Side-chain changes in a nanobody against an MntA antitoxin

The target is the type VII toxin-antitoxin system MntA family adenylyltransferase antitoxin from Clostridia.

Target sequence: YMMNNTEIIKVIHDIFTRDDIDACYIFGSFLTSRFTEQSDIDIAIVGNIELEDRLYIEGILEEKLNRSIDLVNIEELPKNIQLQIVSRNKKIIFKENENTDRYLYELDTWYKEDYPFWLKLQREMGYEVQ

Starting nanobody, numbered sequentially along the chain: QVQLVESGGGLVQPGGSLRLSCAASGFNFRLYAMNWVRQPPGKGLEWVSDINQFDGSTTYVDSVEGRFTIIRDNDKKMVYLQMTSLKTEDTAVYYCAKDSVYGEPEEIKHEGQGTQVTVSS

All structures and binding effects described here come from computer prediction, not laboratory measurement.

1. Q: What do p.Asp50Glu, p.Asn52Arg and p.Tyr102Arg do to the starting nanobody? A: Predicted affinity is higher, and this variant becomes the parent sequence. Arg52 keeps a hydrogen bond to the backbone of target Ser87 and reaches target Arg88, which also gains a salt bridge from binder Asp55. Position 50 makes no lasting contact either way, and Arg102 gives up the tyrosine's hold on target Ile9, Leu31 and Lys91. The gains around position 52 may outweigh that loss.

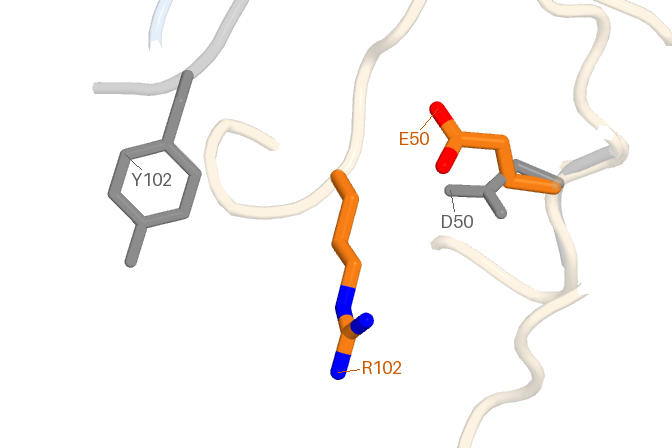
The changes p.Tyr102Arg and p.Asp50Glu, old side chains gray and new ones orange, with no target residue (otherwise blue) near enough to draw. Dashes in these pictures mark polar contacts in a single prediction; the text goes by what most predictions agree on, which may be fewer bonds.

2. Q: How do p.Leu31Tyr, p.Arg52Asn and p.Glu104Gly fare? A: Computed binding goes down, so the parent sequence stays. Tyr31 meets the same target residues as leucine did: Leu104, Tyr105 and Asp108. However, the nanobody shifts, its residues 52 and 55 let go of target Arg88, and glycine cannot replace the glutamate's salt bridge to target Lys90. Those losses plausibly exceed the new contacts with target Asn89 and His13.

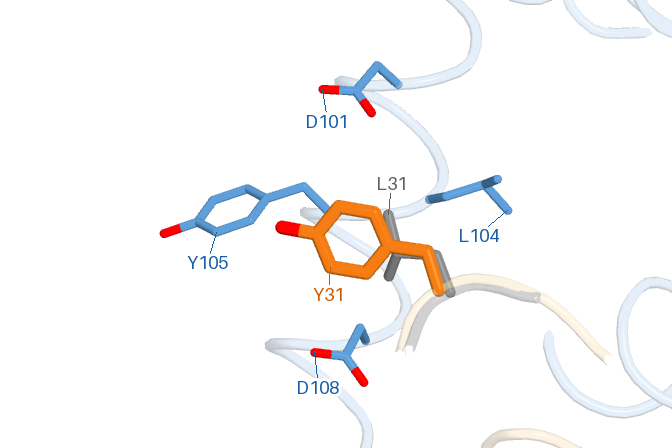
The change p.Leu31Tyr beside target Asp101, Leu104, Tyr105 and Asp108.

3. Q: What happens with p.Leu31Gly and p.Tyr32Lys? A: The predicted effect is strongly negative, and both are dropped. In the parent sequence, these neighbours together cover target Phe94, Leu104, Tyr105 and Asp108. The variant cannot be placed reliably, perhaps because it removes one side chain from a largely hydrophobic patch and charges the other.

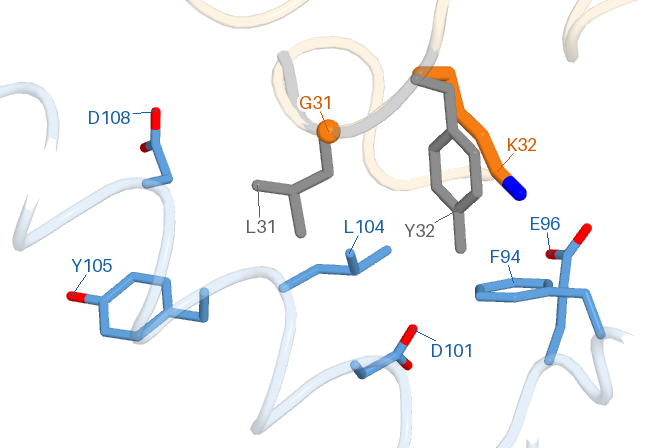
The changes p.Tyr32Lys and p.Leu31Gly, overlaid on the earlier pose near target Phe94, Leu104 and Tyr105.

4. Q: What comes of p.Phe54Trp with p.Asp55Pro? A: Predicted affinity is essentially unchanged, and the parent sequence stands. Tryptophan keeps the phenylalanine's contacts with target Leu83, Leu107, Asp108 and Tyr111, spreads further, and hydrogen-bonds to target Ser87 and Asp108. Proline forfeits the salt bridge to target Arg88, so a gain and a loss may cancel.

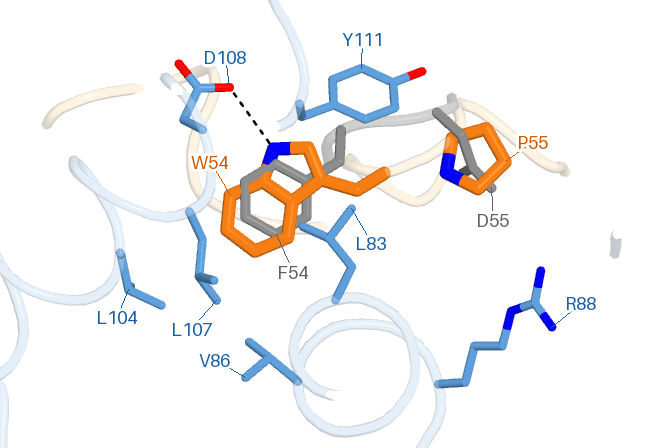
The changes p.Phe54Trp and p.Asp55Pro among target Leu83, Arg88, Leu107, Asp108 and Tyr111.

5. Q: What is the effect of p.Glu50Asp and p.Arg102Tyr? A: Computed binding goes up, and both enter the parent sequence. Where arginine had no stable partner, Tyr102 rests against target Ile9, Leu31, Lys90 and Ile92 and forms a backbone-to-backbone hydrogen bond with target Lys91. Position 50 still has no lasting contact, making the aromatic ring the likelier contributor.

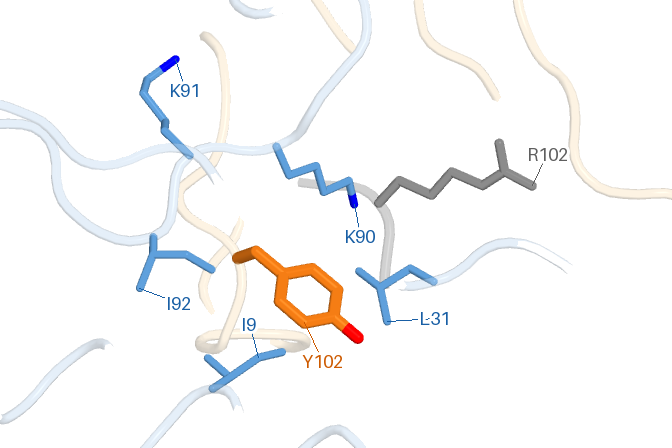
The change p.Arg102Tyr with target Ile9, Leu31, Lys90, Lys91 and Ile92.

6. Q: Where do p.Arg52Asn and p.Tyr102Thr lead? A: Predicted affinity is much lower, and neither is kept. Asn52 still hydrogen-bonds to target Ser87, but Thr102 only grazes target Ile92, and binder Val101 loses its packing there too. Threonine seems too short to fill the tyrosine's place.

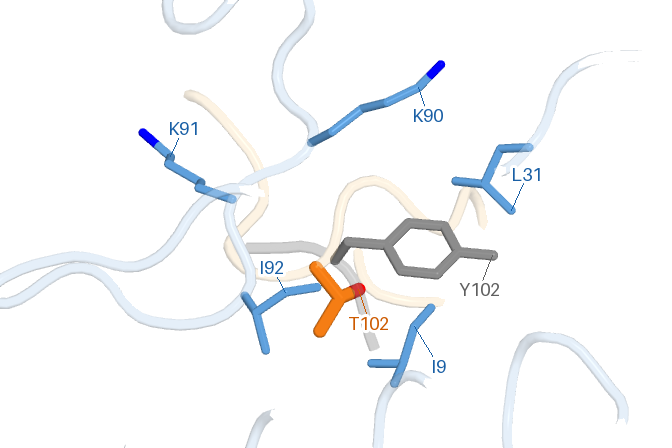
The change p.Tyr102Thr near target Ile9, Leu31, Lys91 and Ile92.

7. Q: How about p.Lys98Asn with p.Tyr102Asp? A: Computed binding goes down sharply, leaving the parent sequence in place. Asn98 loses the salt bridge to target Glu96, while Asp102 retains neither the tyrosine's packing nor its backbone bond. A small charged group probably suits that nonpolar surface poorly, though either change could be responsible.

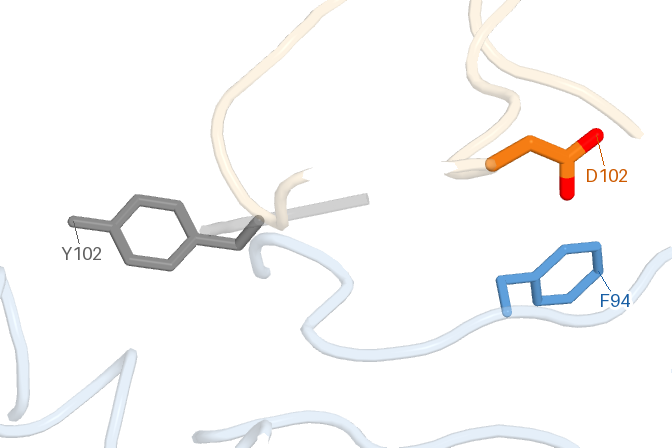
The change p.Tyr102Asp with target Phe94.

8. Q: What follows from p.Arg52Asn, p.Gln53Arg and p.Val101Leu? A: The predicted effect is heavily negative, and the set is discarded. Previously, binder Arg52 bonded to target Ser87, Gln53 brushed target Val86 and Ser87, and Val101 lay against target Lys91 and Ile92. The variant has no dependable pose, so contacts cannot single out a cause.

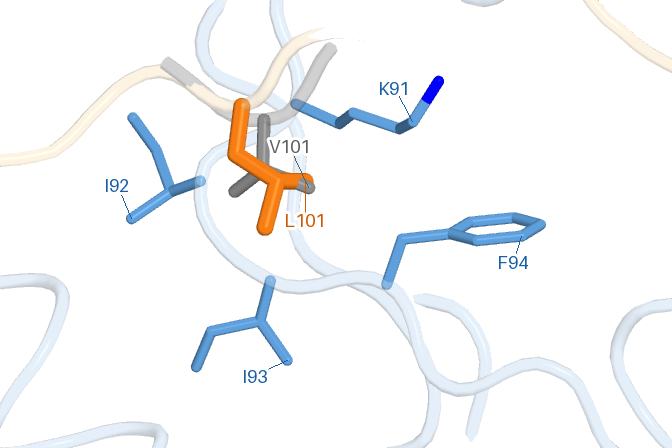
The change p.Val101Leu beside target Lys91, Ile92, Ile93 and Phe94.

9. Q: What do p.Arg52Thr, p.Phe54Tyr and p.Ser100Gln bring? A: This round gives far lower predicted affinity and is set aside. Thr52 loses the bond to the backbone of target Ser87, and Tyr54 loses the phenylalanine's contact with target Val86 and Leu107. The added hydroxyl may fit badly among these hydrophobic residues. Gln100, like serine, only skims target Lys91.

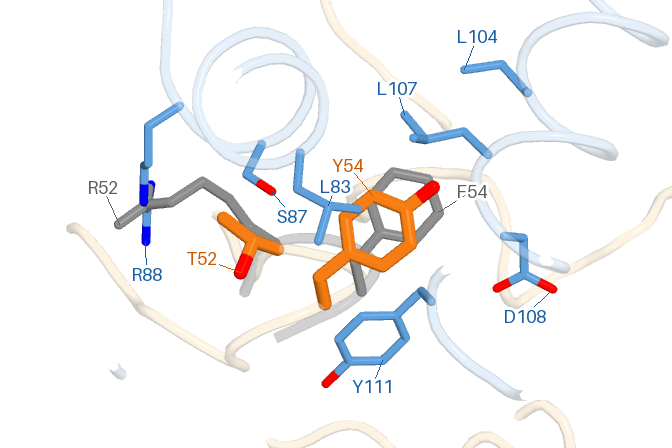
The changes p.Phe54Tyr and p.Arg52Thr among target Leu83, Ser87, Leu107 and Tyr111.

10. Q: How does the nanobody respond to p.Leu31Lys and p.Tyr32Arg? A: Computed binding goes down steeply, and the parent sequence is retained. No reliable pose emerges. Although acidic target residues lie nearby, positive charges apparently cannot replace the leucine and tyrosine packing over target Phe94, Leu104 and Tyr105.

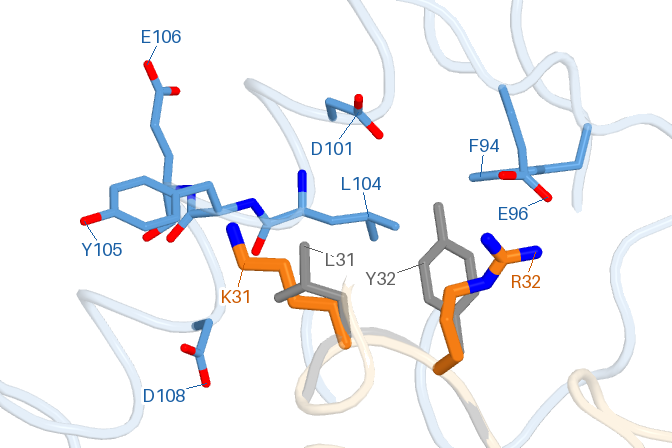
The changes p.Tyr32Arg and p.Leu31Lys, overlaid on the earlier pose near target Phe94, Glu96, Leu104 and Asp108.

11. Q: What results from p.Arg30Tyr, p.Tyr32Lys and p.Ser100Asp? A: Predicted affinity is far lower, so none carries forward. The changes remove the arginine that paired with target Asp108 and the ring that covered target Phe94 and Leu104, whereas Ser100 had little contact to lose. The new placement is uncertain, but losing binder Tyr32 is a theme shared with rounds 3 and 10.

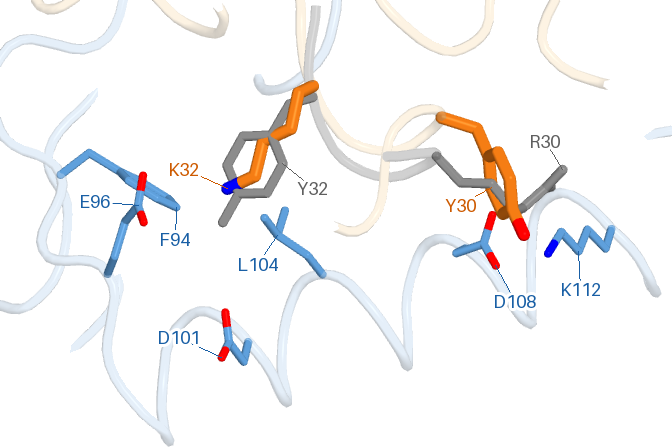
The changes p.Tyr32Lys and p.Arg30Tyr with target Phe94, Leu104, Asp108 and Lys112.

12. Q: How do p.Leu31Tyr, p.Gln53Arg and p.Val101Leu perform together? A: A large negative predicted effect rules them out. Each enlarges a side chain, facing target Leu104, Ser87 and Ile92 respectively. Crowding is possible, but there is no trustworthy pose to confirm it.

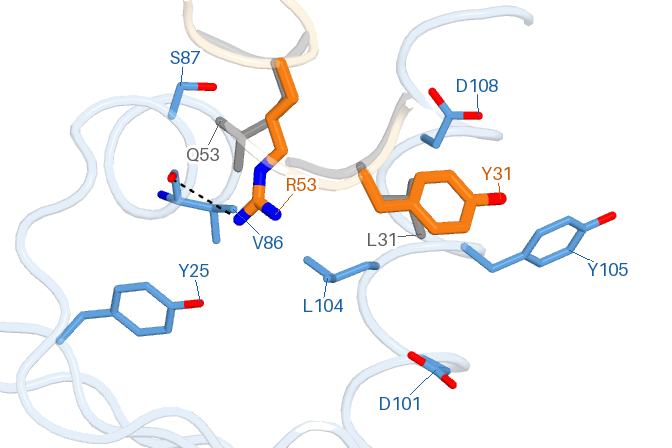
The changes p.Leu31Tyr and p.Gln53Arg near target Val86, Ser87, Leu104 and Tyr105.

13. Q: What about p.Arg30Ser and p.Phe54Gln? A: Computed binding goes down a long way, and the pair is rejected. Serine loses the salt bridge to target Asp108. Gln54 still reaches target Leu83 and Tyr111 but no longer target Val86, Leu107 or Asp108, suggesting that a flexible polar chain is a poor substitute for the ring.

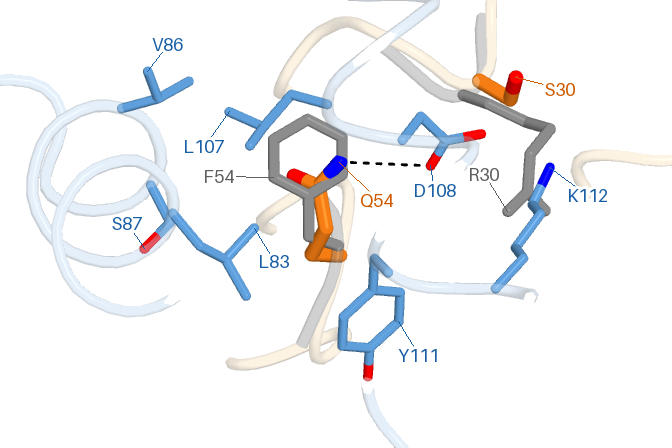
The changes p.Phe54Gln and p.Arg30Ser among target Leu83, Val86, Leu107, Asp108 and Tyr111.

14. Q: What happens under p.Arg52Asn, p.Ser100Val and p.Tyr102Thr? A: Predicted affinity is much lower, and the parent sequence holds. Asn52 preserves the contacts with target Ser87, and position 100 stays marginal. Thr102 loses the backbone bond to target Lys91 and scarcely reaches target Ile9 and Ile92, again pointing to the missing tyrosine.

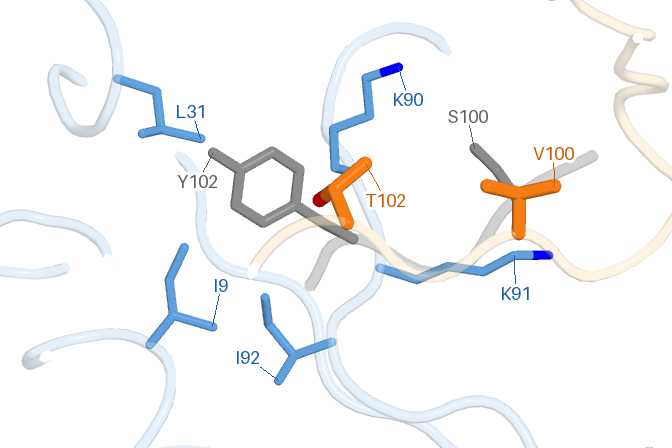
The changes p.Tyr102Thr and p.Ser100Val beside target Ile9, Leu31, Lys91 and Ile92.

15. Q: Where do p.Tyr32Val, p.Asp55Lys and p.Tyr102Trp take the design? A: The predicted effect is strongly negative, and all are dropped. Valine may be too small to cover target Phe94 and Leu104, tryptophan too bulky beside target Ile9, and lysine repelled by target Arg88. With the pose unresolved, these remain guesses.

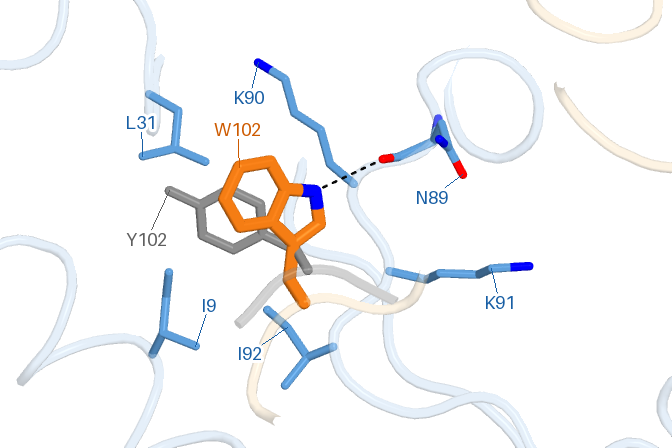
The change p.Tyr102Trp near target Ile9, Leu31, Lys90 and Ile92.

16. Q: What comes of p.Arg52Asn, p.Ser100Val and p.Glu104Leu? A: Computed binding goes up, giving a new parent sequence. Binder Glu104 had no stable contact at this stage, whereas leucine lies against target Ile9, Lys10 and His13 on a helix. Asn52 touches target Ser87 without the hydrogen bond, and Val100 remains peripheral. Elsewhere, binder Tyr32 gains a bond to target Asp101, while binder Arg30 loses its salt bridge. The leucine's hydrophobic packing is the likeliest benefit, though no variant isolates it.

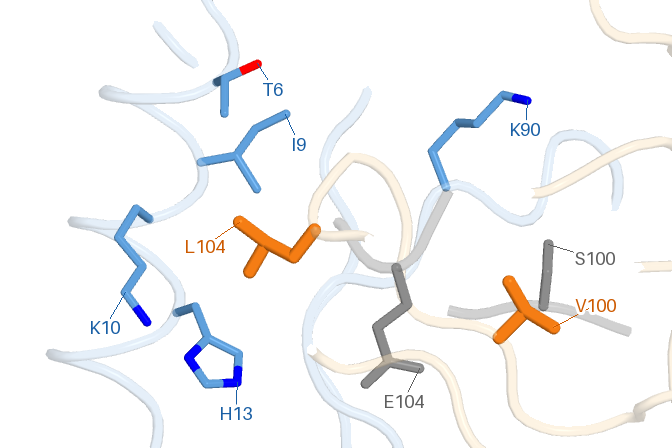
The changes p.Glu104Leu and p.Ser100Val with target Thr6, Ile9, Lys10, His13 and Lys90.

17. Q: How do p.Leu31Met and p.Asn52Tyr fare? A: Predicted affinity is far lower, and neither is adopted. Met31 trades target Tyr105 for target Leu107, while Tyr52 finds no partner beyond target Ser87. Binder Tyr32 loses its bond to target Asp101 and binder Ala33 leaves target Asn89, suggesting that the loop sits less snugly.

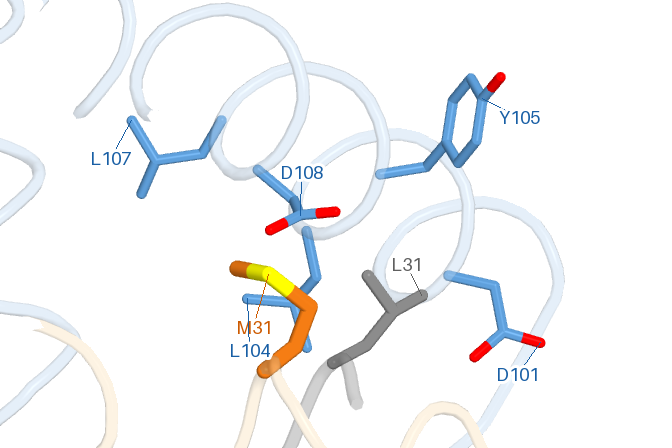
The change p.Leu31Met beside target Asp101, Leu104, Tyr105, Leu107 and Asp108.

The best design is the one from round 16. It differs from the start only by p.Ser100Val and p.Glu104Leu, yet its predicted affinity is much higher, with an interface modelled at moderate confidence.

Final sequence: QVQLVESGGGLVQPGGSLRLSCAASGFNFRLYAMNWVRQPPGKGLEWVSDINQFDGSTTYVDSVEGRFTIIRDNDKKMVYLQMTSLKTEDTAVYYCAKDVVYGLPEEIKHEGQGTQVTVSS

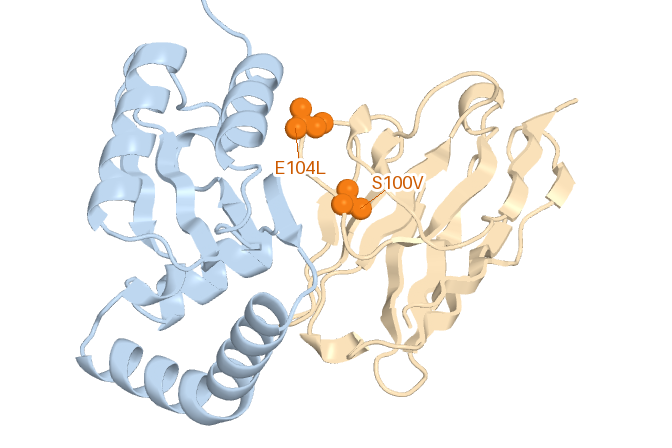
The final complex, with the target pale blue, the binder pale orange and side chains that differ from the start as orange spheres.

Against this target, the predictions favor well-fitted hydrophobic and aromatic side chains. Binder Leu31 and Tyr32 cover target Phe94, Leu104 and Tyr105. Binder position 54 suits phenylalanine, or possibly tryptophan, against target Leu83, Val86, Leu107 and Tyr111. Binder Val101 and Tyr102 hold the region around target Lys91 and Ile92, and a leucine at binder position 104 extends the packing to target Ile9, Lys10 and His13. Around these, binder Lys98 and Glu106 form salt bridges with target Glu96 and Lys10 respectively, and binder position 52 accepts asparagine or arginine beside target Ser87.

The predictions disfavor variants with small or charged residues at binder positions 31 and 32, glutamine or tyrosine at 54, or short polar residues at 102. Extra bulk at binder positions 31, 101 and 102 also accompanies lower predicted affinity. Because the changes came in groups, each of these preferences is an inference.